Let's begin with the starting design, a 64-residue helical minibinder, and its target, a phage-like protein.

The target sequence: MTYRNVVSAVVRALAAETINSAGGCDFEPKVQCAKQKGEIVGKEAAFLTDCWVFGRLHKGLEASQWRALVAKFSTHTDRKHAAIAELTRAIRSPAPERFRHCAVVTWALPKLPGVEGKRSTNVLPAAWYELDNWSDEPHPIKTQERWRREIRKSLESAVDNALQAAQEILDQEDLIGTEAA

The starting binder: MWTEEERKNLALFIRRSFEIFGSPSEEAYKNFIKWLKSIFKKMKLSEEDREFVEEIMEELKEQR

This is the structural model for those sequences.
């Protein structure tokens, strides 16, 4: 079985870990029983592959690379926010640290687009997406826009680096379908 | 009124921000709380959202 691309593999691996850490439901018992051959079906086999990929990526990636992927793609809320905090400490920017934290979290938890005439749905309350709220001192709006843009560019570069490393790991296992770069 | 996802993410963001900016000293705590309150004052909070905010604020007070 193969993944469509490295992003799909990472997203599914992190989602599978979220399901396991939540204490499970039907999946958790079936995953534990997956050692009983002959009872594994296509959906459960895919989940086991996702769990295996999680383990390989967590061990094979550098800590900074792993945190970039967790911050961007994880559905485990606690772990996502922990990774966001660590990225905030690592980001090199002239912006104040509080500004940097707000920039990282709003990058990791972007506004959701609106659907069918409804306003977009935020994953944080709307006020946190307003640039004016990211610091307790006034700064020119053009400066704040530049800081946000540069921080986001740095974050995307870190994610791209981590995805490239993840691609190399998973290519060794023949788990990624063929894609042009 | 905030969704459950918004409340969970807001609480975790505030807790992590507090660890970074609000816990090192009494002055840092006061500045952090002042900043949060300035943002919340700009919002039209439902009764349920206000109660959630008050619970978070009490949690931070206990953690300082």
């Amino acid at each position: 079985m193969t993944y469509r691309n490295v992003v799909s593999a990472v997203v599914r691996a992190l989602a599978a870990e979220t399901i396991n850490s939540a204490g499970g439901c039907d999946f958790e018992p079936k995953v534990q029983c997956a050692k009983q051959k002959g009872e594994i079906v296509g959906k459960e086999a895919a989940f086991l592959t996702d769990c295996w990929v999680f383990g390989r990526l967590h061990k094979g990636l550098e800590a900074s690379q792993w945190r970039a992927l967790v911050a961007k793609f994880s559905t485990h809320t606690d772990r996502k926010h922990a990774a966001i905090a660590e990225l905030t400490r690592a980001i090199r920017s002239p912006a104040p640290e509080r500004f940097r934290h707000c920039a990282v979290v709003t990058w990791a938890l972007p506004k959701l687009p609106g659907v069918e005439g409804k306003r977009s749905t935020n994953v944080l309350p709307a006020a946190w997406y307003e640039l004016d709220n990211w610091s307790d001192e006034p700064h020119p709006i053009k400066t704040q826009e530049r800081w946000r843009r540069e921080i986001r560019k740095s974050l995307e570069s870190a994610v791209d680096n981590a995805l490239q490393a993840a691609q190399e790991i998973l290519d060794q296992e023949d788990l990624i379908g063929t894609e042009a770069a | 009124m905030w969704t459950e996802e918004e409340r969970k993410n807001l609480a975790l963001f505030i807790r992590r921000s507090f660890e970074i900016f609000g816990s090192p000293s009494e002055e840092a705590y006061k500045n952090f709380i002042k900043w949060l309150k300035s943002i919340f004052k700009k919002m039209k909070l439902s009764e349920e959202d206000r109660e959630f905010v008050e619970e978070i604020m009490e949690e931070l007070k206990e953690q300082r």

The binder rested on the target through two helices. On the first, Phe13 sat among the target's His101, Cys102, Val105 and Trp128, while Asn9 and Ser17 hydrogen-bonded to target His81 and His101, respectively. The second brought Trp35, Ile39 and Phe40 to the surface around target Trp128 and Asn133. Keep in mind that every structure and outcome here was predicted by a model, and none was checked in the laboratory.

## Design 1: I20L

The first substitution, I20L at the end of the binder's first helix, increased predicted affinity. Isoleucine had touched target Ala85 and Glu97, whereas leucine reached Thr88 and His101. Leucine branches farther from the backbone, which may have suited this surface better. It was carried forward.

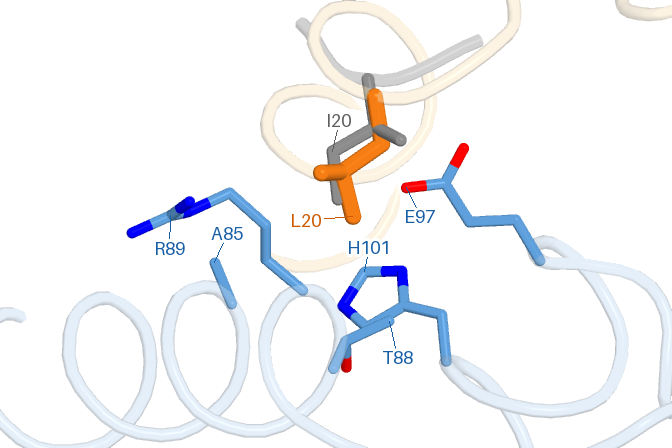
I20L beside target Ala85, Thr88, Glu97 and His101, with the old side chain gray, the new one orange and target residues blue. The close-ups each come from a single predicted structure, whose polar contacts are dashed; the text counts only contacts that most of the models share.

## Design 2: I39Q

On the second helix, I39Q lowered predicted affinity relative to the best design so far. Glutamine kept isoleucine's contacts with target Trp128 and Asn133 and added a hydrogen bond to the Asn133 backbone. But the binder's Trp35 lost its own bond to that backbone, along with its contacts with target Cys102 and Trp128. The new bond may have come at a neighbor's expense.

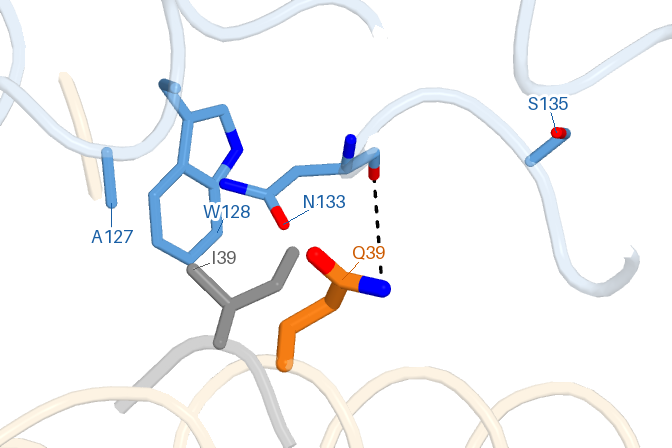
I39Q with target Ala127, Trp128 and Asn133.

## Design 3: L10Y and L20R

Together, L10Y and L20R on the first helix were predicted to be very harmful. Tyrosine touched target Pro125 and Trp128, just as leucine had. Arg20 exchanged contacts with target Thr88 and His101 for a salt bridge to Glu97, but also approached the target's positively charged Arg89. Repulsion is a plausible cause, though we cannot rule out the tyrosine.

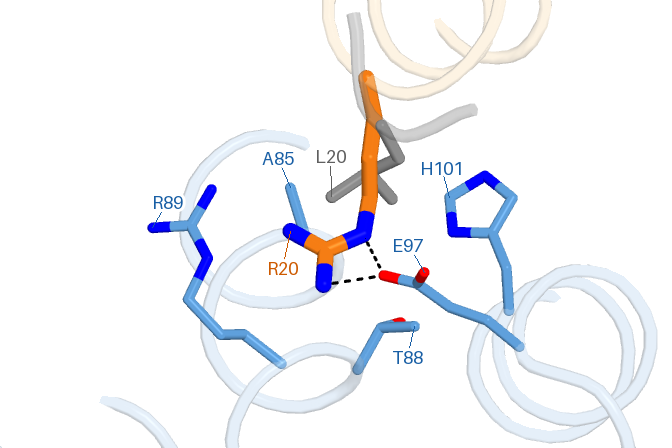
L20R among target Thr88, Arg89, Glu97 and His101.

## Design 4: I39F and E62K

With I39F and E62K, predicted affinity decreased. Position 62, on the binder's third helix, had no lasting contact with the target before or after. Phe39 still met target Trp128 and Asn133, but binder Trp35 again lost touch with target Cys102 and Trp128. Perhaps the larger ring crowded it.

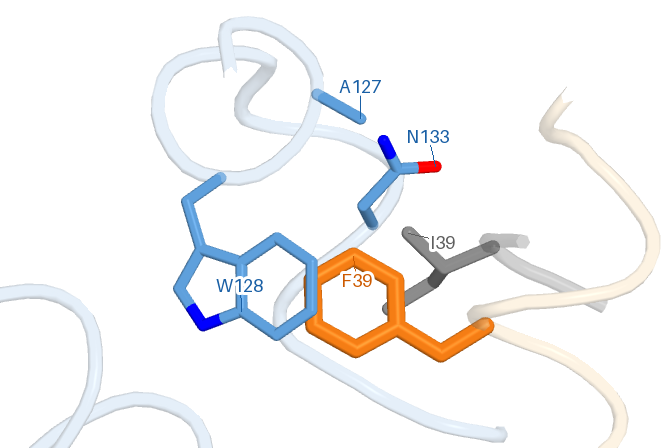
I39F next to target Trp128 and Asn133.

## Design 5: L12F and M43V

Next came L12F and M43V, a pair expected to hurt badly. On the first helix, Phe12 kept leucine's contacts with target Thr77 and Asp78 but lost His81. In the loop after the second helix, the shorter Val43 only grazed target Ala127, where methionine had rested. Either loss could have mattered.

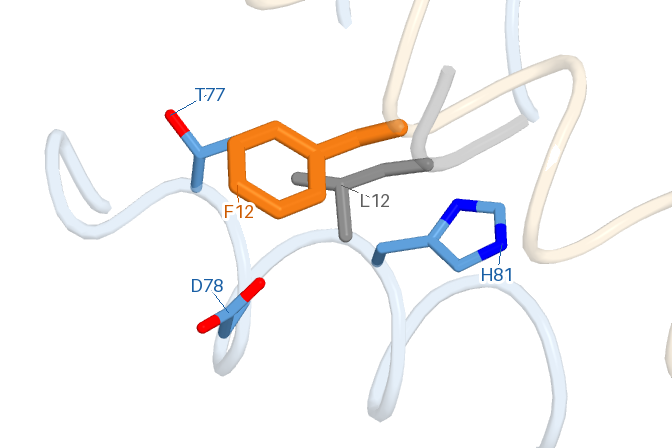
L12F facing target Thr77, Asp78 and His81.

## Design 6: W35D and K42L

Predicted affinity was far lower with W35D and K42L, both on the second helix. Trp35 had lain against target Arg98, Cys102, Trp128 and Asp136, and both it and Lys42 had hydrogen-bonded to target Asn133. The new binder could not be placed reliably, so we can only infer that it missed the broad ring, those bonds, or both.

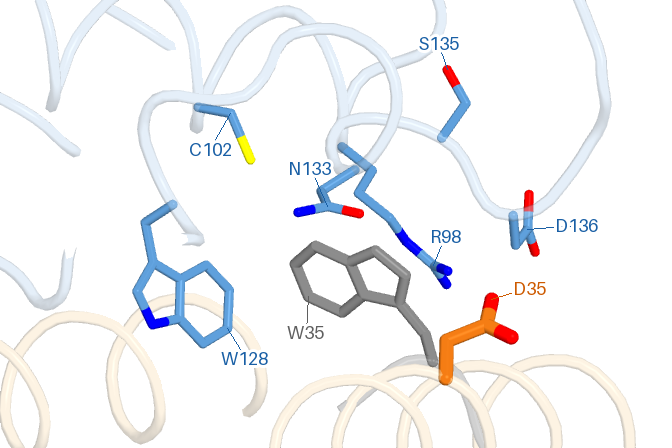
W35D laid onto the earlier design's pose, near target Arg98, Cys102, Asn133 and Asp136.

## Design 7: E6M and L12A

Back on the first helix, E6M with L12A was predicted to be helpful. Glu6 had touched target Asn122 and Val123; methionine lay along Val123, Leu124 and Pro125, a nonpolar stretch of target loop that plausibly suited it better. Ala12 kept target His81 while giving up Thr77 and Asp78. Neither substitution was made alone, so the credit belongs to the pair, which joined Leu20 in the best design so far.

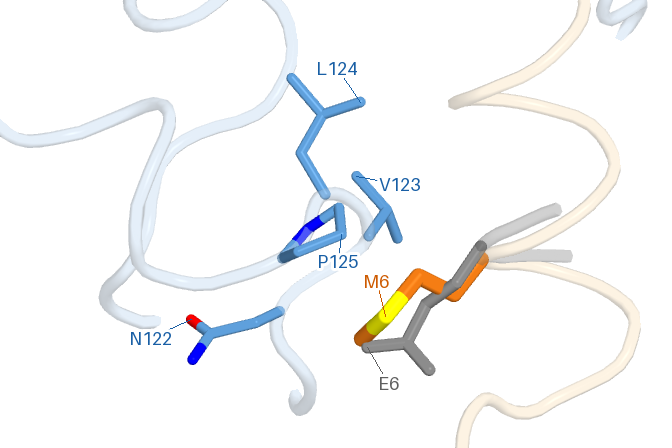
E6M along the target loop from Asn122 to Pro125.

## Design 8: N9E and I39E

Combining N9E and I39E sharply decreased predicted affinity. Asn9 had bonded to target His81 and touched Leu109 and Val123, while Ile39 had leaned on target Trp128 and Asn133. Putting charges against these partly nonpolar surfaces may have been costly, but no dependable arrangement of the complex emerged to show it.

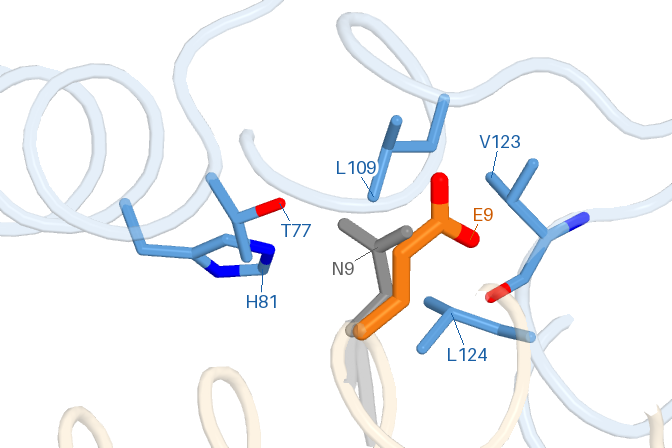
N9E overlaid on the earlier design's pose, with target His81, Leu109 and Val123.

## Design 9: L20V

The single substitution L20V was expected to hurt. In the best design so far, Leu20 reached target Ala85, Thr88, Arg89, Glu97 and His101. Valine merely brushed Ala85, Arg89 and Glu97. Like the original isoleucine, it branches close to the backbone, and it probably lacked the shape and reach to fill this patch.

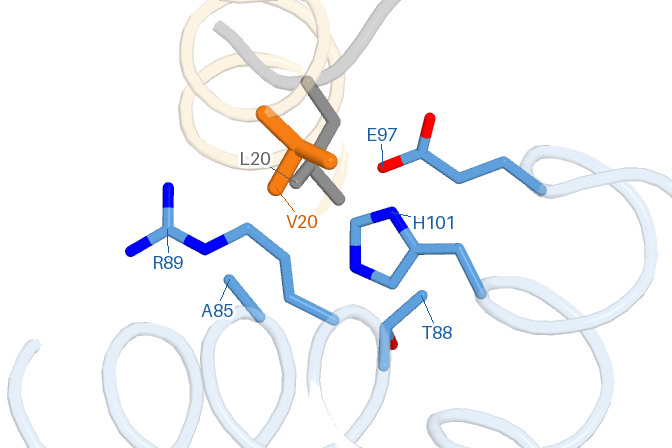
L20V amid target Ala85, Thr88, Arg89, Glu97 and His101.

## Design 10: N9I and R16N

N9I and R16N, both on the first helix, left predicted affinity much lower. Isoleucine could not make Asn9's hydrogen bond to target His81, and it touched Asn122 and Leu124 instead of Leu109 and Val123. The shorter Asn16 kept target His81 but lost Ala82 and Ala85. Both may have loosened the fit around that histidine.

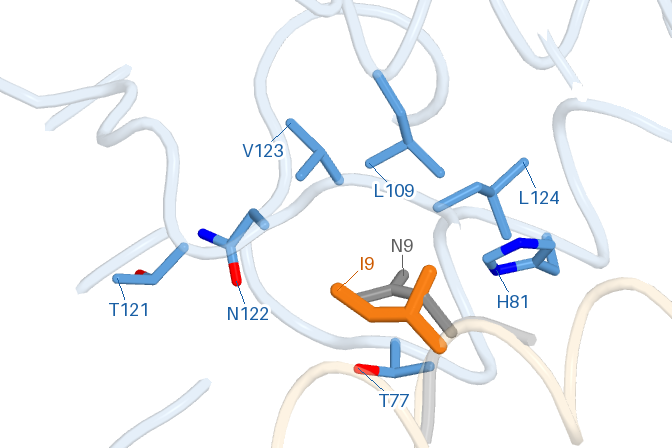
N9I near target His81, Leu109, Asn122 and Leu124.

## Design 11: F13Y and R16H

On the same helix, F13Y with R16H was predicted to do considerable harm. Tyr13 retained target His101, Val105 and Trp128 but lost Cys102. His16 kept arginine's contacts and even gained a hydrogen bond to target Asp78. Tyrosine's hydroxyl may have fitted poorly in a largely nonpolar site, but these modest contact changes hardly explain so large a drop.

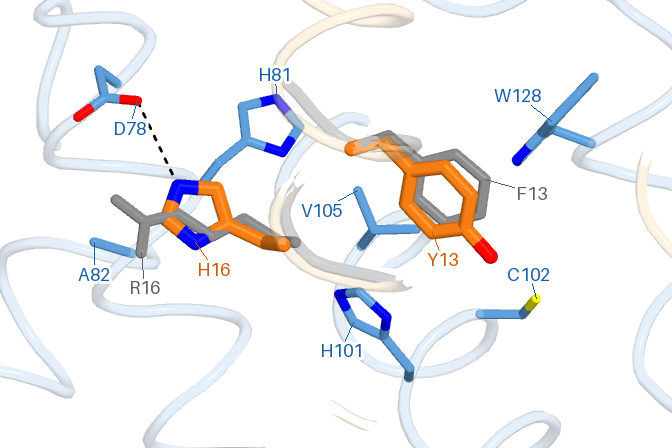
F13Y and R16H with target Asp78, His81, His101, Cys102 and Trp128.

## Design 12: I39E

With I39E alone, predicted affinity fell steeply. Isoleucine had met target Trp128 and Asn133, but the glutamate version had no trustworthy placement. So this substitution needed no help from N9E to do damage, possibly because a carboxylate sits badly against a tryptophan ring.

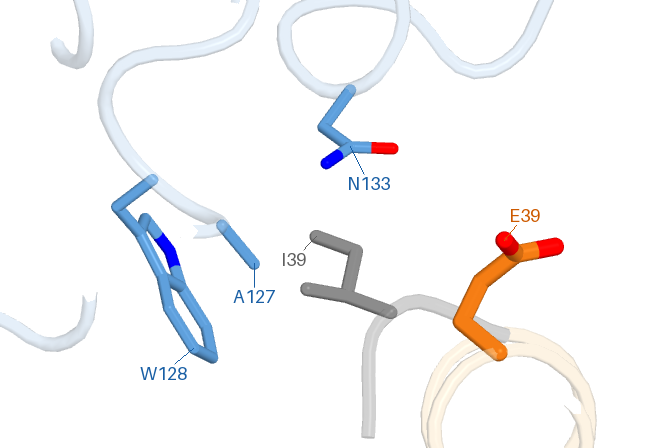
I39E superimposed on the earlier design's pose, beside target Trp128 and Asn133.

## Design 13: A12M

A12M was predicted to be harmless, but brought no clear gain. Methionine kept alanine's contact with target His81 and recovered Thr77 and Asp78. Those extra contacts apparently counted for little, and alanine stayed.

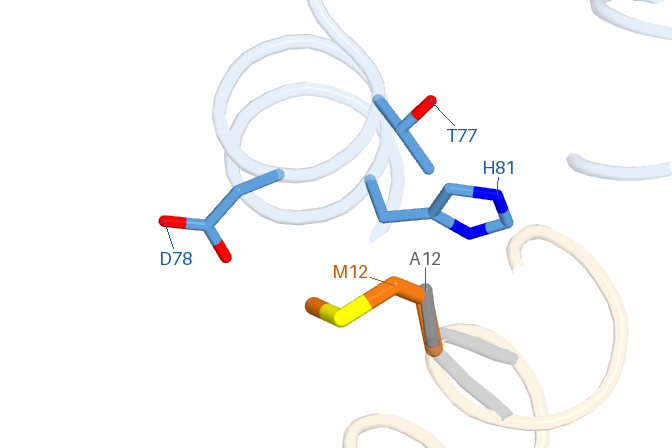
A12M opposite target Thr77, Asp78 and His81.

## Design 14: F13Q and F40E

A large decrease in predicted affinity followed F13Q and F40E. Both phenylalanines had touched target Trp128, one from each helix, and Phe13 had also met target His101, Cys102 and Val105. With polar side chains there, the binder's position became uncertain, as you might expect if the hydrophobic center of the interface had been removed.

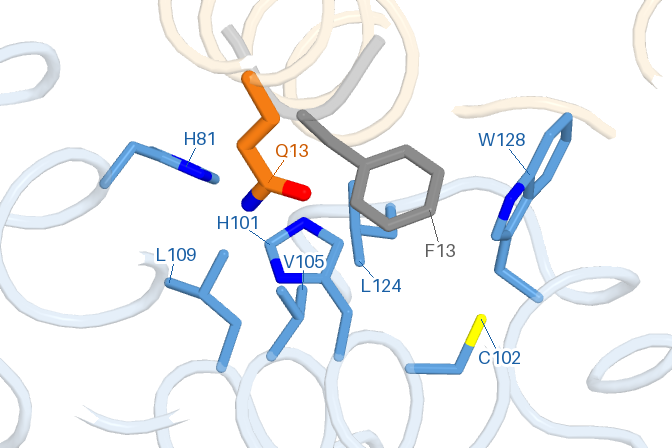
F13Q laid onto the earlier design's pose, among target His101, Cys102, Val105 and Trp128.

## Design 15: F21M and I39R

Predicted affinity was about the same with F21M and I39R. In the loop after the first helix, Phe21 had rested on target Arg98 and His101; methionine only skimmed Glu97 and Arg98. Arg39 preserved the contacts with target Trp128 and Asn133 and bonded to the backbone of Ala127, which binder Met43 no longer touched. Gains and losses may have canceled, or all been small. The pair was not kept.

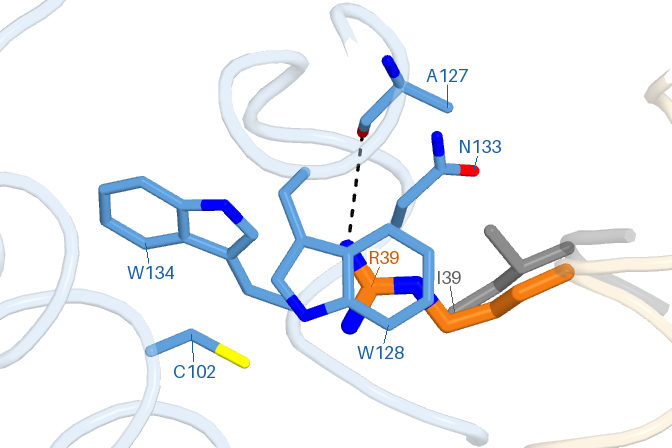
I39R alongside target Ala127, Trp128 and Asn133.

## The overall best design

That left design 7 as the best, carrying E6M, L12A and I20L, with predicted affinity far higher than at the start.

Its sequence: MWTEEMRKNLAAFIRRSFELFGSPSEEAYKNFIKWLKSIFKKMKLSEEDREFVEEIMEELKEQR

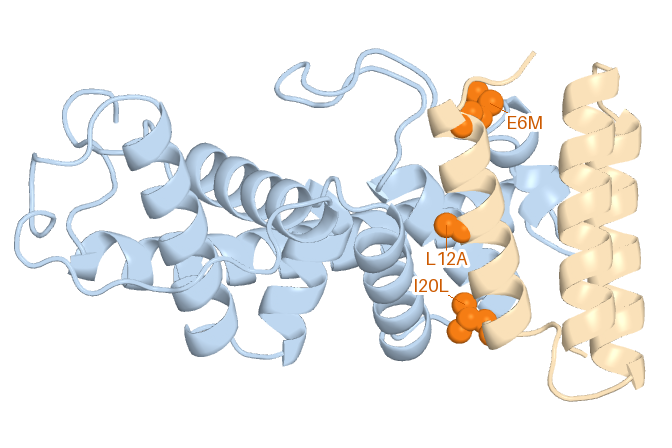
The final complex, with the target pale blue, the binder pale orange and the E6M, L12A and I20L side chains as orange spheres.

So what did this target want from a binder? The predictions favored an aromatic center, with binder Phe13, Trp35 and Phe40 covering the surface around target Cys102 and Trp128, and with binder Asn9 and Arg16 beside target His81. Those positions were only changed in pairs, so their individual shares remain uncertain.

Farther out, the predictions preferred leucine over isoleucine or valine at binder position 20. They also favored Met6 against the target's nonpolar loop, alongside either alanine or methionine at binder position 12. At binder position 39, isoleucine beat glutamine and especially glutamate, while arginine was tolerated in the company of F21M.

The things to avoid, by these predictions, were polar replacements for the central rings, negative charge beside target Trp128, possibly positive charge beside target Arg89, and new contacts that came at the cost of the binder's Trp35.